# Antibody substitutions at a valine-centered site on a DUF4351 protein

A valine at the end of a helix, with arginines and glutamates nearby, marks this site on a DUF4351 domain-containing protein from Nonomuraea. The structures and binding effects described here, however plausible, are computed predictions and not measurements.

Target: MATETYLYQSEYARSLIAKGEVRGEAESVLKLLSMRGIPVSDDARERVLSCGDVATLDAWLQRAIVVESAEELFA

Starting antibody Fv: VH: EVQLLESGGDLIQPGGSLRLSCAASGVTISKNQMSWVRQAPGKGLEWVSIILAQGMTFYADSVKGRFTISRDNSKNTLYLQMHSLRAEDTAVYYCARFTLRKDGTVWGKGTTVTVSS VL: DIVMTQSPSFLSASVGDRVTITCRASQGISRVLAWYQQKPGKAPKLLIQAASTLRSGVPSRFSGSGSGTEFTLTISSLQPEDFATYYCQQGLVLPFTFGQGTKVEIK

Predicted starting complex, target first:
């Protein structure tokens, strides 16, 4: 009883951490573009914030270092 | 019209220090992403470092902690400060402005660094 | 890091030949691919940017194509001044990476 409940709560906590990490990474992409002075449209912002794929967000973060426009992020 | 001219390459012993300069004309260094790229004798090209327009800097793993990229915007000049030089740092060093914009990527003429006992 | 692999590494050809050099990226780079020509003792010279856009002043016998992971540089009719080493380069992410080069020599 207690052991199964503890394991279930631990899995739930890990799920929340993973969702927070995805959201945090998306916000980091947008923060980097903002710090670089790259204009980001509402559509581009929504596209980044709604992305749930860590691999895609990792790729966009790497591109955000050198892109000269927000559109280059999604190339 | 865009010209990049590197200087400061020399023969130096392992463990030594050098500062390379890149004087720019026809391009404003503070408004561009500026890079250093090197080419060892008879070898291919290796990106070394970049300074972004807003001043953020990034380095290849092979030079992190030993090399520092900087600029003097009033002189429109890019620098590469090199410390703890090793034989594998022997190369021609180019400054370059990489871009996807129509004005295109530009390379300097290069300056030679030789690290040898 | 994105590994750029050129093929062939070495090519022997005659004036007038059609030459094709291939560049493959280990990950998709969209069209963020440049081609450079380099002669001994000289800096690289930009031939093509964005996979297929020819630089002003580069002869029209040079052309580029490709997207994603596979790219080609074509010289439609090789001229004496085209004997050089050619490099591809990805500019999408740091570190910027180059192919190992293709040396084109006279047969």
């Amino acid at each position: 009883m207690a052991t199964e409940t503890y394991l279930y709560q631990s899995e739930y906590a890990r799920s929340l951490i993973a969702k927070g990490e995805v959201r945090g990474e998306a916000e980091s992409v947008l923060k980097l573009l903002s710090m670089r002075g790259i204009p980001v449209s509402d559509d581009a912002r929504e596209r980044v914030l709604s992305c749930g794929d860590v691999a895609t967000l990792d790729a966009w973060l790497q591109r955000a270092i050198v892109v000269e426009s927000a559109e280059e992020l999604f190339a | 019209e865009v010209q990049l001219l590197e200087s400061g390459g020399d023969l130096i012993q392992p463990g030594g220090s050098l500062r390379l300069s890149c004087a720019a004309s026809g391009v404003t260094i503070s408004k561009n992403q500026m890079s250093w790229v090197r080419q060892a004798p008879g070898k291919g090209l290796e990106w070394v470092s970049i300074i972004l327009a807003q001043g953020m800097t990034f380095y290849a793993d092979s030079v992190k902690g030993r090399f520092t990229i900087s600029r003097d915007n009033s002189k429109n000049t890019l620098y590469l400060q090199m410390h703890s030089l090793r034989a594998e740092d022997t190369a021609v060093y180019y400054c370059a402005r990489f871009t996807l914009r129509k004005d295109g990527t530009v390379w300097g003429k290069g300056t030679t660094v030789t690290v040898s006992s | 890091d994105i590994v750029m692999t050129q093929s062939p590494s070495f090519l022997s050809a005659s004036v007038g030949d059609r030459v094709t050099i291939t560049c493959r990226a280990s990950q998709g780079i969209s069209r963020v691919l440049a081609w450079y020509q380099q002669k001994p003792g000289k800096a690289p010279k930009l031939l093509i940017q964005a996979a297929s856009t020819l630089r002003s002043g580069v002869p029209s016998r040079f052309s580029g194509s490709g997207s994603g992971t596979e790219f080609t540089l074509t010289i439609s009719s090789l001229q004496p001044e085209d004997f050089a080493t050619y490099y591809c380069q990805q500019g999408l992410v740091l570190p910027f990476t180059f192919g190992q080069g293709t040396k084109v020599e006279i047969k």

Binder residues carry H: or L: for the heavy or light chain, target residues have no prefix, and numbering is sequential along each chain. Initially, V66 meets H:Q33, L:L94 and L:F96, while I65 meets H:L52, H:F58 and L:L94. CDR-H3 faces E68 and E72. Each design is compared with the template, the best sequence so far.

## H:L52R and L:L92M

With H:L52R and L:L92M, the binder is expected to bind much less tightly. The template's leucines rest against R36 and I65 (H:L52, CDR-H2) and R63 (L:L92, CDR-L3). The variant cannot be placed reliably, although repulsion between the new arginine and R36 is plausible.

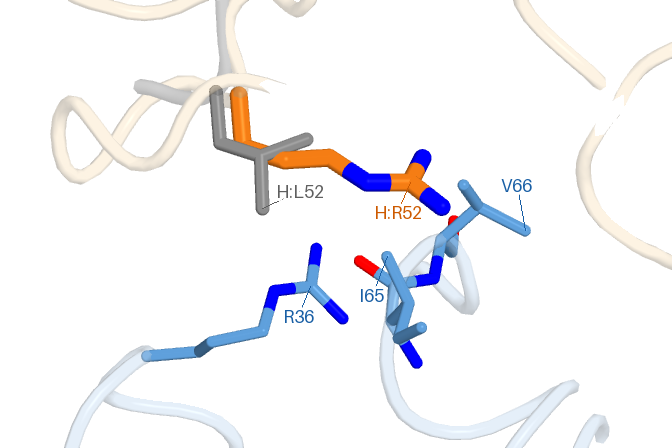
H:L52R overlaid on the template's pose near R36, I65 and V66, with the old side chain gray, the new one orange and target residues blue. Throughout, dashed lines are the polar contacts of just the one model drawn; the text goes by what most predictions agree on, which may be fewer bonds.

## H:L100P and L:F96R

When H:L100P and L:F96R are introduced, predicted binding declines. Proline in CDR-H3 touches E68 and E72 but lacks the amide hydrogen for a backbone hydrogen bond to E68. In CDR-L3, arginine only grazes V66, which phenylalanine covers. R36 also loses its contacts with H:Q33 and H:L52. The template stands.

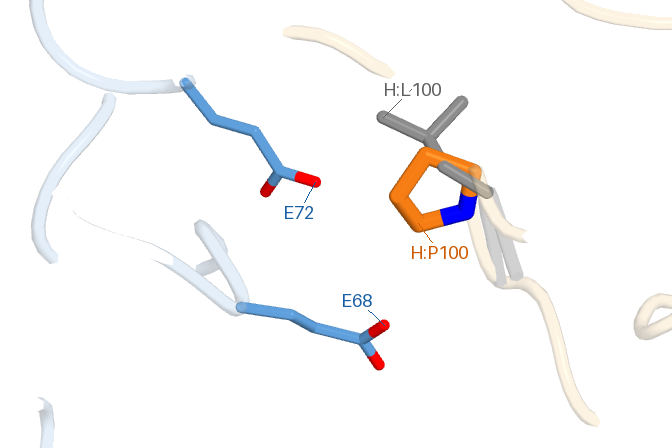
H:L100P beside E68 and E72.

## H:Q33D

Against the template, the H:Q33D variant is predicted to bind far more weakly. This CDR-H1 glutamine lies against V66 and hydrogen-bonds to its backbone and to R36. The variant's pose is uncertain, but aspartate is shorter, cannot donate a side-chain hydrogen bond and may repel E68.

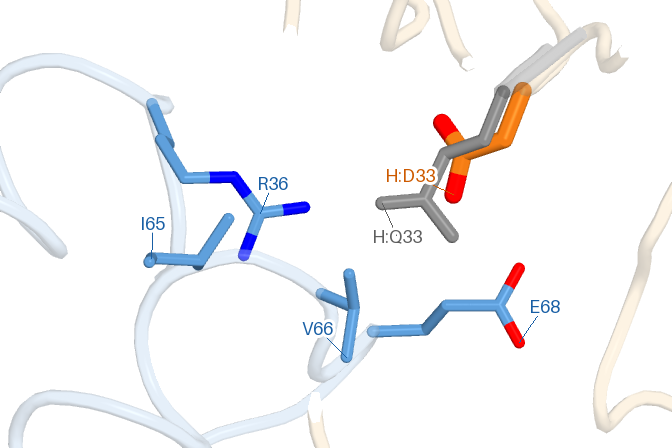
H:Q33D overlaid on the template's pose near R36, V66 and E68.

## H:I50V and H:F58D

Modeling suggests that H:I50V with H:F58D greatly loosens binding. In CDR-H2, H:I50 brushes V66 and H:F58 covers I65. No dependable pose emerges; exchanging an aromatic ring for a charge beside a hydrophobic residue seems the likelier cost.

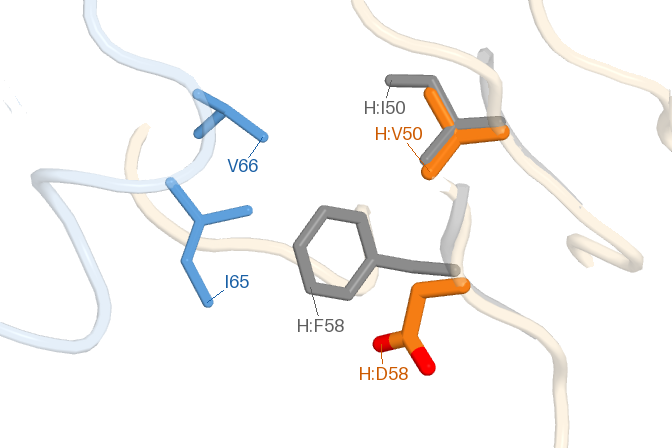
H:F58D and H:I50V overlaid on the template's pose near I65 and V66.

## L:V93L and L:L94S

With L:V93L and L:L94S, much weaker binding is expected. In CDR-L3, L:V93 contacts Q62 and R63, while L:L94 spans I65 and V66. The new contacts are unresolved, but small, polar serine would probably leave that hydrophobic pair poorly covered.

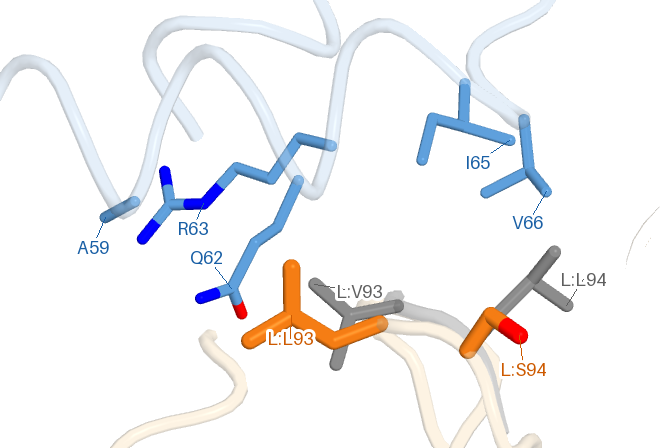
L:V93L and L:L94S overlaid on the template's pose near Q62, R63, I65 and V66.

## L:F96L

When L:F96L enters the template alone, predicted binding falls. The phenylalanine sits against V66, and the leucine variant has no trustworthy pose. Since arginine also accompanies a decline here, the ring's size or shape may matter beyond simple hydrophobicity.

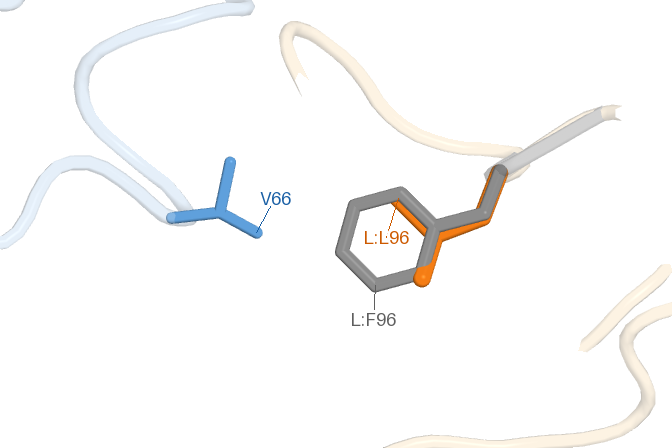
L:F96L overlaid on the template's pose near V66.

## H:L100I and L:G91Y

The variant carrying H:L100I and L:G91Y is a far weaker predicted binder than the template. H:L100 contacts E68 and E72, and L:G91 in CDR-L3 just reaches V66. The variant's placement is doubtful, though tyrosine could crowd a space suited to glycine.

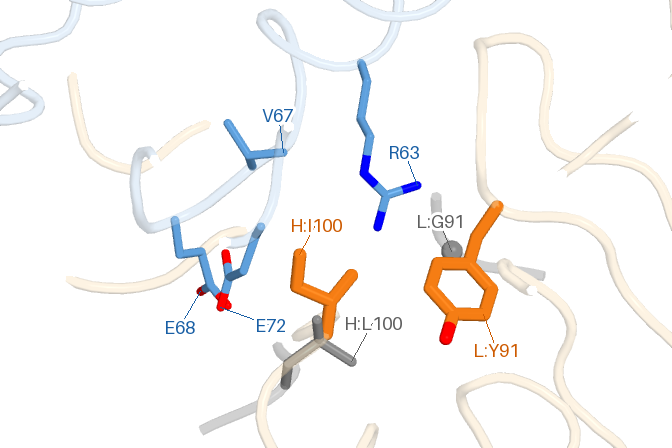
H:L100I and L:G91Y with R63, V67, E68 and E72.

## H:Q33K and L:S30G

The modeled complex suggests that H:Q33K with L:S30G tightens binding. Lysine keeps glutamine's contact with V66 and the hydrogen bond to its backbone. It gives up the R36 hydrogen bond and sits near that like charge, but gains a salt bridge to E68. H:M56 replaces H:L52 against R36. Position L:30 in CDR-L1 skims A75 before and after, so the salt bridge is the likelier benefit, though it is not tested alone. Both substitutions join the template.

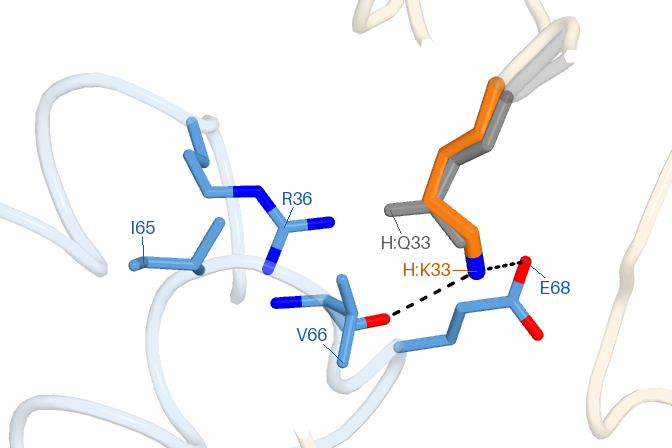
H:Q33K among R36, I65, V66 and E68.

## L:L92Q

With L:L92Q, the binder is expected to bind less tightly. Leucine now touches both R63 and A75, whereas glutamine retains only R63. A nonpolar side chain probably suits the alanine and the arginine's aliphatic stem better, and leucine stays.

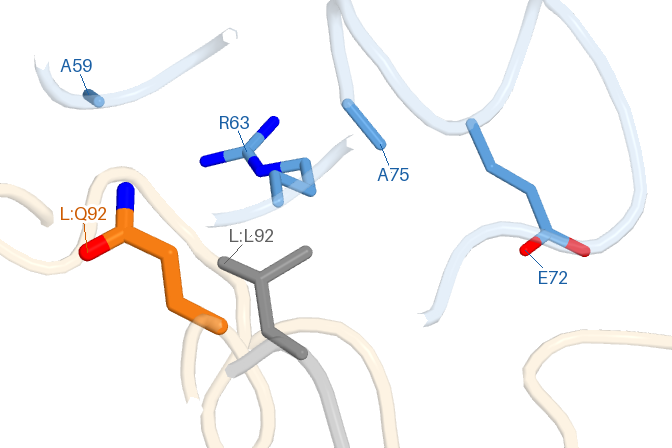
L:L92Q with R63, E72 and A75.

## H:K33R and H:Q54D

When H:K33R and H:Q54D are introduced, predicted binding drops sharply. The template's lysine links V66 and E68, and H:Q54 in CDR-H2 leans on R36. Aspartate might be expected to complement R36, while the bulkier arginine may not fit lysine's space. Lacking a reliable pose, neither idea can be checked.

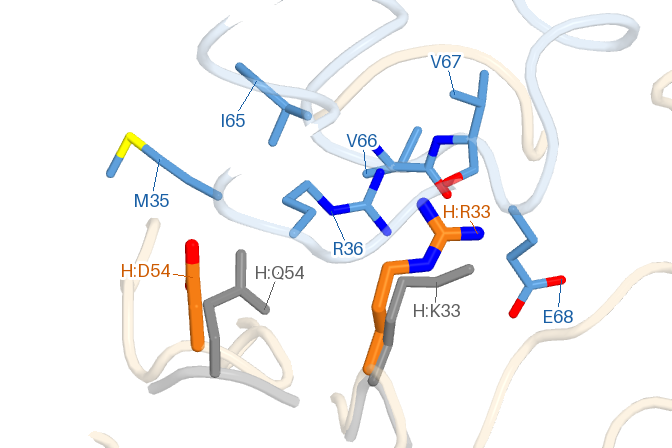
H:K33R and H:Q54D overlaid on the template's pose near R36, V66 and E68.

## H:L100M and L:L94Y

Relative to the template, H:L100M with L:L94Y gives far weaker predicted binding. The leucines serve separate patches, H:L100 at E68 and E72 and L:L94 at I65 and V66. The variant's position is unresolved, but tyrosine may fit the hydrophobic patch poorly.

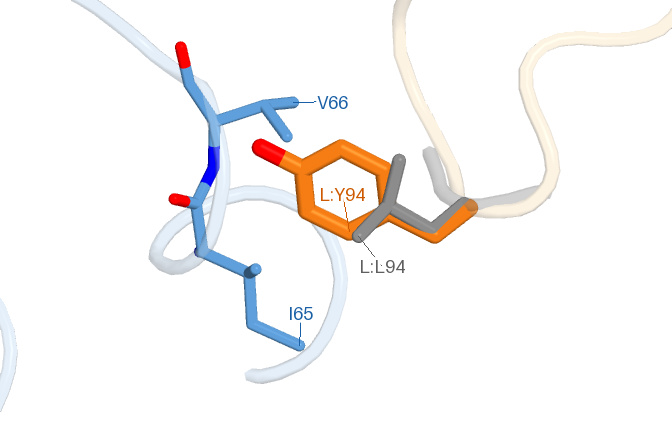
L:L94Y overlaid on the template's pose near I65 and V66.

## H:F98Y and L:G30D

The model suggests that H:F98Y with L:G30D loosens binding considerably. Position H:98 in CDR-H3 stays marginal to E68. Aspartate improves on glycine's faint contact with A75 and forms a salt bridge with R63, but the pose shifts and H:M56 leaves R36. The local gain apparently does not offset the rearrangement.

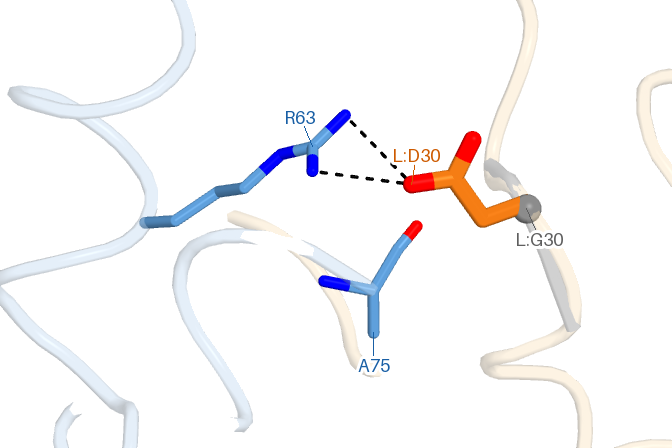
L:G30D with R63 and A75, the old binder overlaid on the new pose.

## H:L100K and L:L94P

With H:L100K and L:L94P, expected binding is much weaker, and the pose is uncertain. Lysine could complement E68 and E72, leucine's neighbors, but proline may distort CDR-L3 and uncover I65 and V66. The pairing therefore says little about positive charge at H:100.

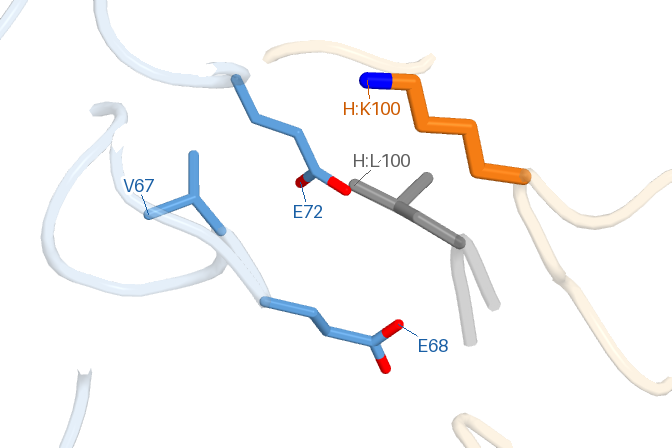
H:L100K with V67, E68 and E72.

## H:F98I

When H:F98I is introduced, predicted binding improves. Both side chains make only glancing contact with E68, and H:K33 eases away from V66, so the contacts do not explain the gain. An indirect effect on CDR-H3 shape is possible. Isoleucine joins the template.

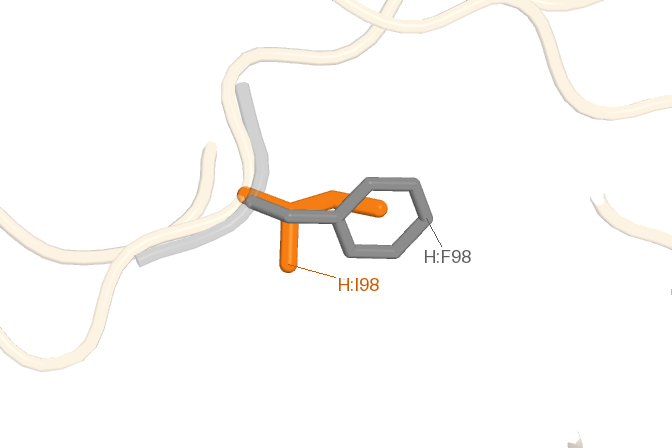
H:F98I, with no target residue close enough to be drawn.

## L:V32D and L:V93E

The L:V32D and L:V93E variant is predicted to bind more weakly than the template. Glutamate keeps valine's contacts with Q62 and R63 and adds a salt bridge to R63. However, aspartate in CDR-L1 puts a negative charge against E72, where valine is neutral, and that repulsion may outweigh the bridge.

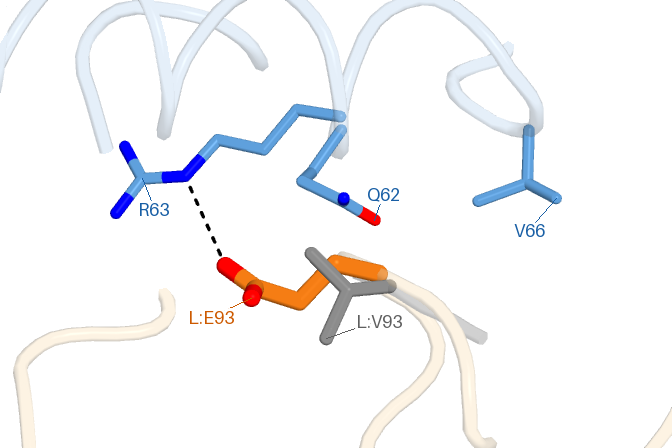
L:V93E with Q62, R63 and V66.

## H:L100R and L:V32I

The modeled complex indicates that H:L100R with L:V32I strengthens binding. Arginine preserves the backbone hydrogen bond to E68, lies along E68 and E72, and forms salt bridges with both. Isoleucine maintains valine's contact with E72. H:R101 loses its E68 salt bridge, and H:K33 keeps its own but nestles less closely against E68. Charge complementarity is a plausible cause, though the substitutions are not separated. Both enter the template.

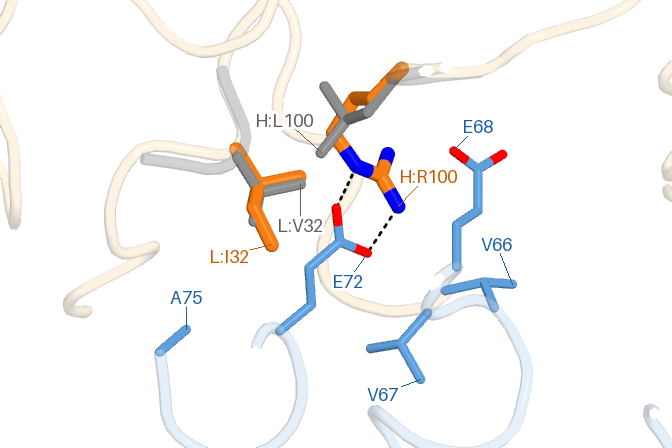
H:L100R and L:V32I with V66, E68, E72 and A75.

## H:K33L and H:F58M

With H:K33L and H:F58M, the binder is expected to bind less tightly. Leucine touches V66 but forfeits lysine's backbone hydrogen bond and E68 salt bridge. Methionine scarcely reaches I65, unlike phenylalanine, and H:L52 also loses I65. A new hydrogen bond from H:R100 to the V66 backbone and a restored H:R101 bridge to E68 apparently cannot compensate, so the template is kept.

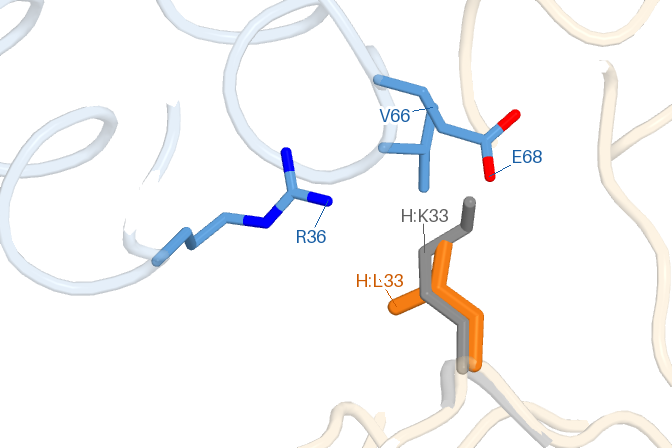
H:K33L with R36, V66 and E68.

## The best design and what the target favors

The best design carries H:Q33K, H:F98I, H:L100R, L:S30G and L:V32I. Its interface is modeled with confidence, and its predicted binding is far stronger than that of the starting Fv.

Final Fv: VH: EVQLLESGGDLIQPGGSLRLSCAASGVTISKNKMSWVRQAPGKGLEWVSIILAQGMTFYADSVKGRFTISRDNSKNTLYLQMHSLRAEDTAVYYCARITRRKDGTVWGKGTTVTVSS VL: DIVMTQSPSFLSASVGDRVTITCRASQGIGRILAWYQQKPGKAPKLLIQAASTLRSGVPSRFSGSGSGTEFTLTISSLQPEDFATYYCQQGLVLPFTFGQGTKVEIK

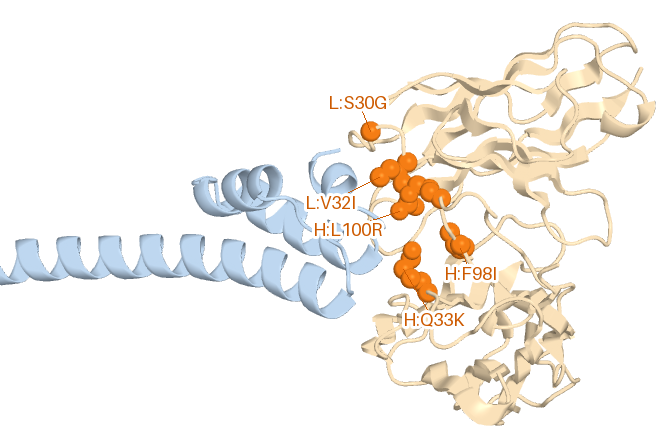
The final complex, with the target pale blue, the binder pale orange and the side chains that differ from the start as orange spheres.

The predictions favor hydrophobic cover for I65 and V66: leucine at H:52 and L:94, and phenylalanine at H:58 and L:96. Nonpolar L:L92 and L:V93 suit the edge formed by Q62, R63 and A75. Toward E68 and E72, they favor positive charge and hydrogen-bond donors. H:K33 links the V66 backbone to E68, H:T99 hydrogen-bonds to E68, and H:R100 bridges both glutamates, with neutral L:I32 alongside. Isoleucine is preferred to phenylalanine at H:98, for reasons that remain unclear.

The predictions disfavor aspartate at H:33, glutamine at L:92 and leucine at L:96, each tested alone. Paired substitutions also caution against acid beside E72, bulk at L:91, replacement of L:L94 and charged residues over the hydrophobic patch. A salt bridge to R63 does not by itself ensure a better design.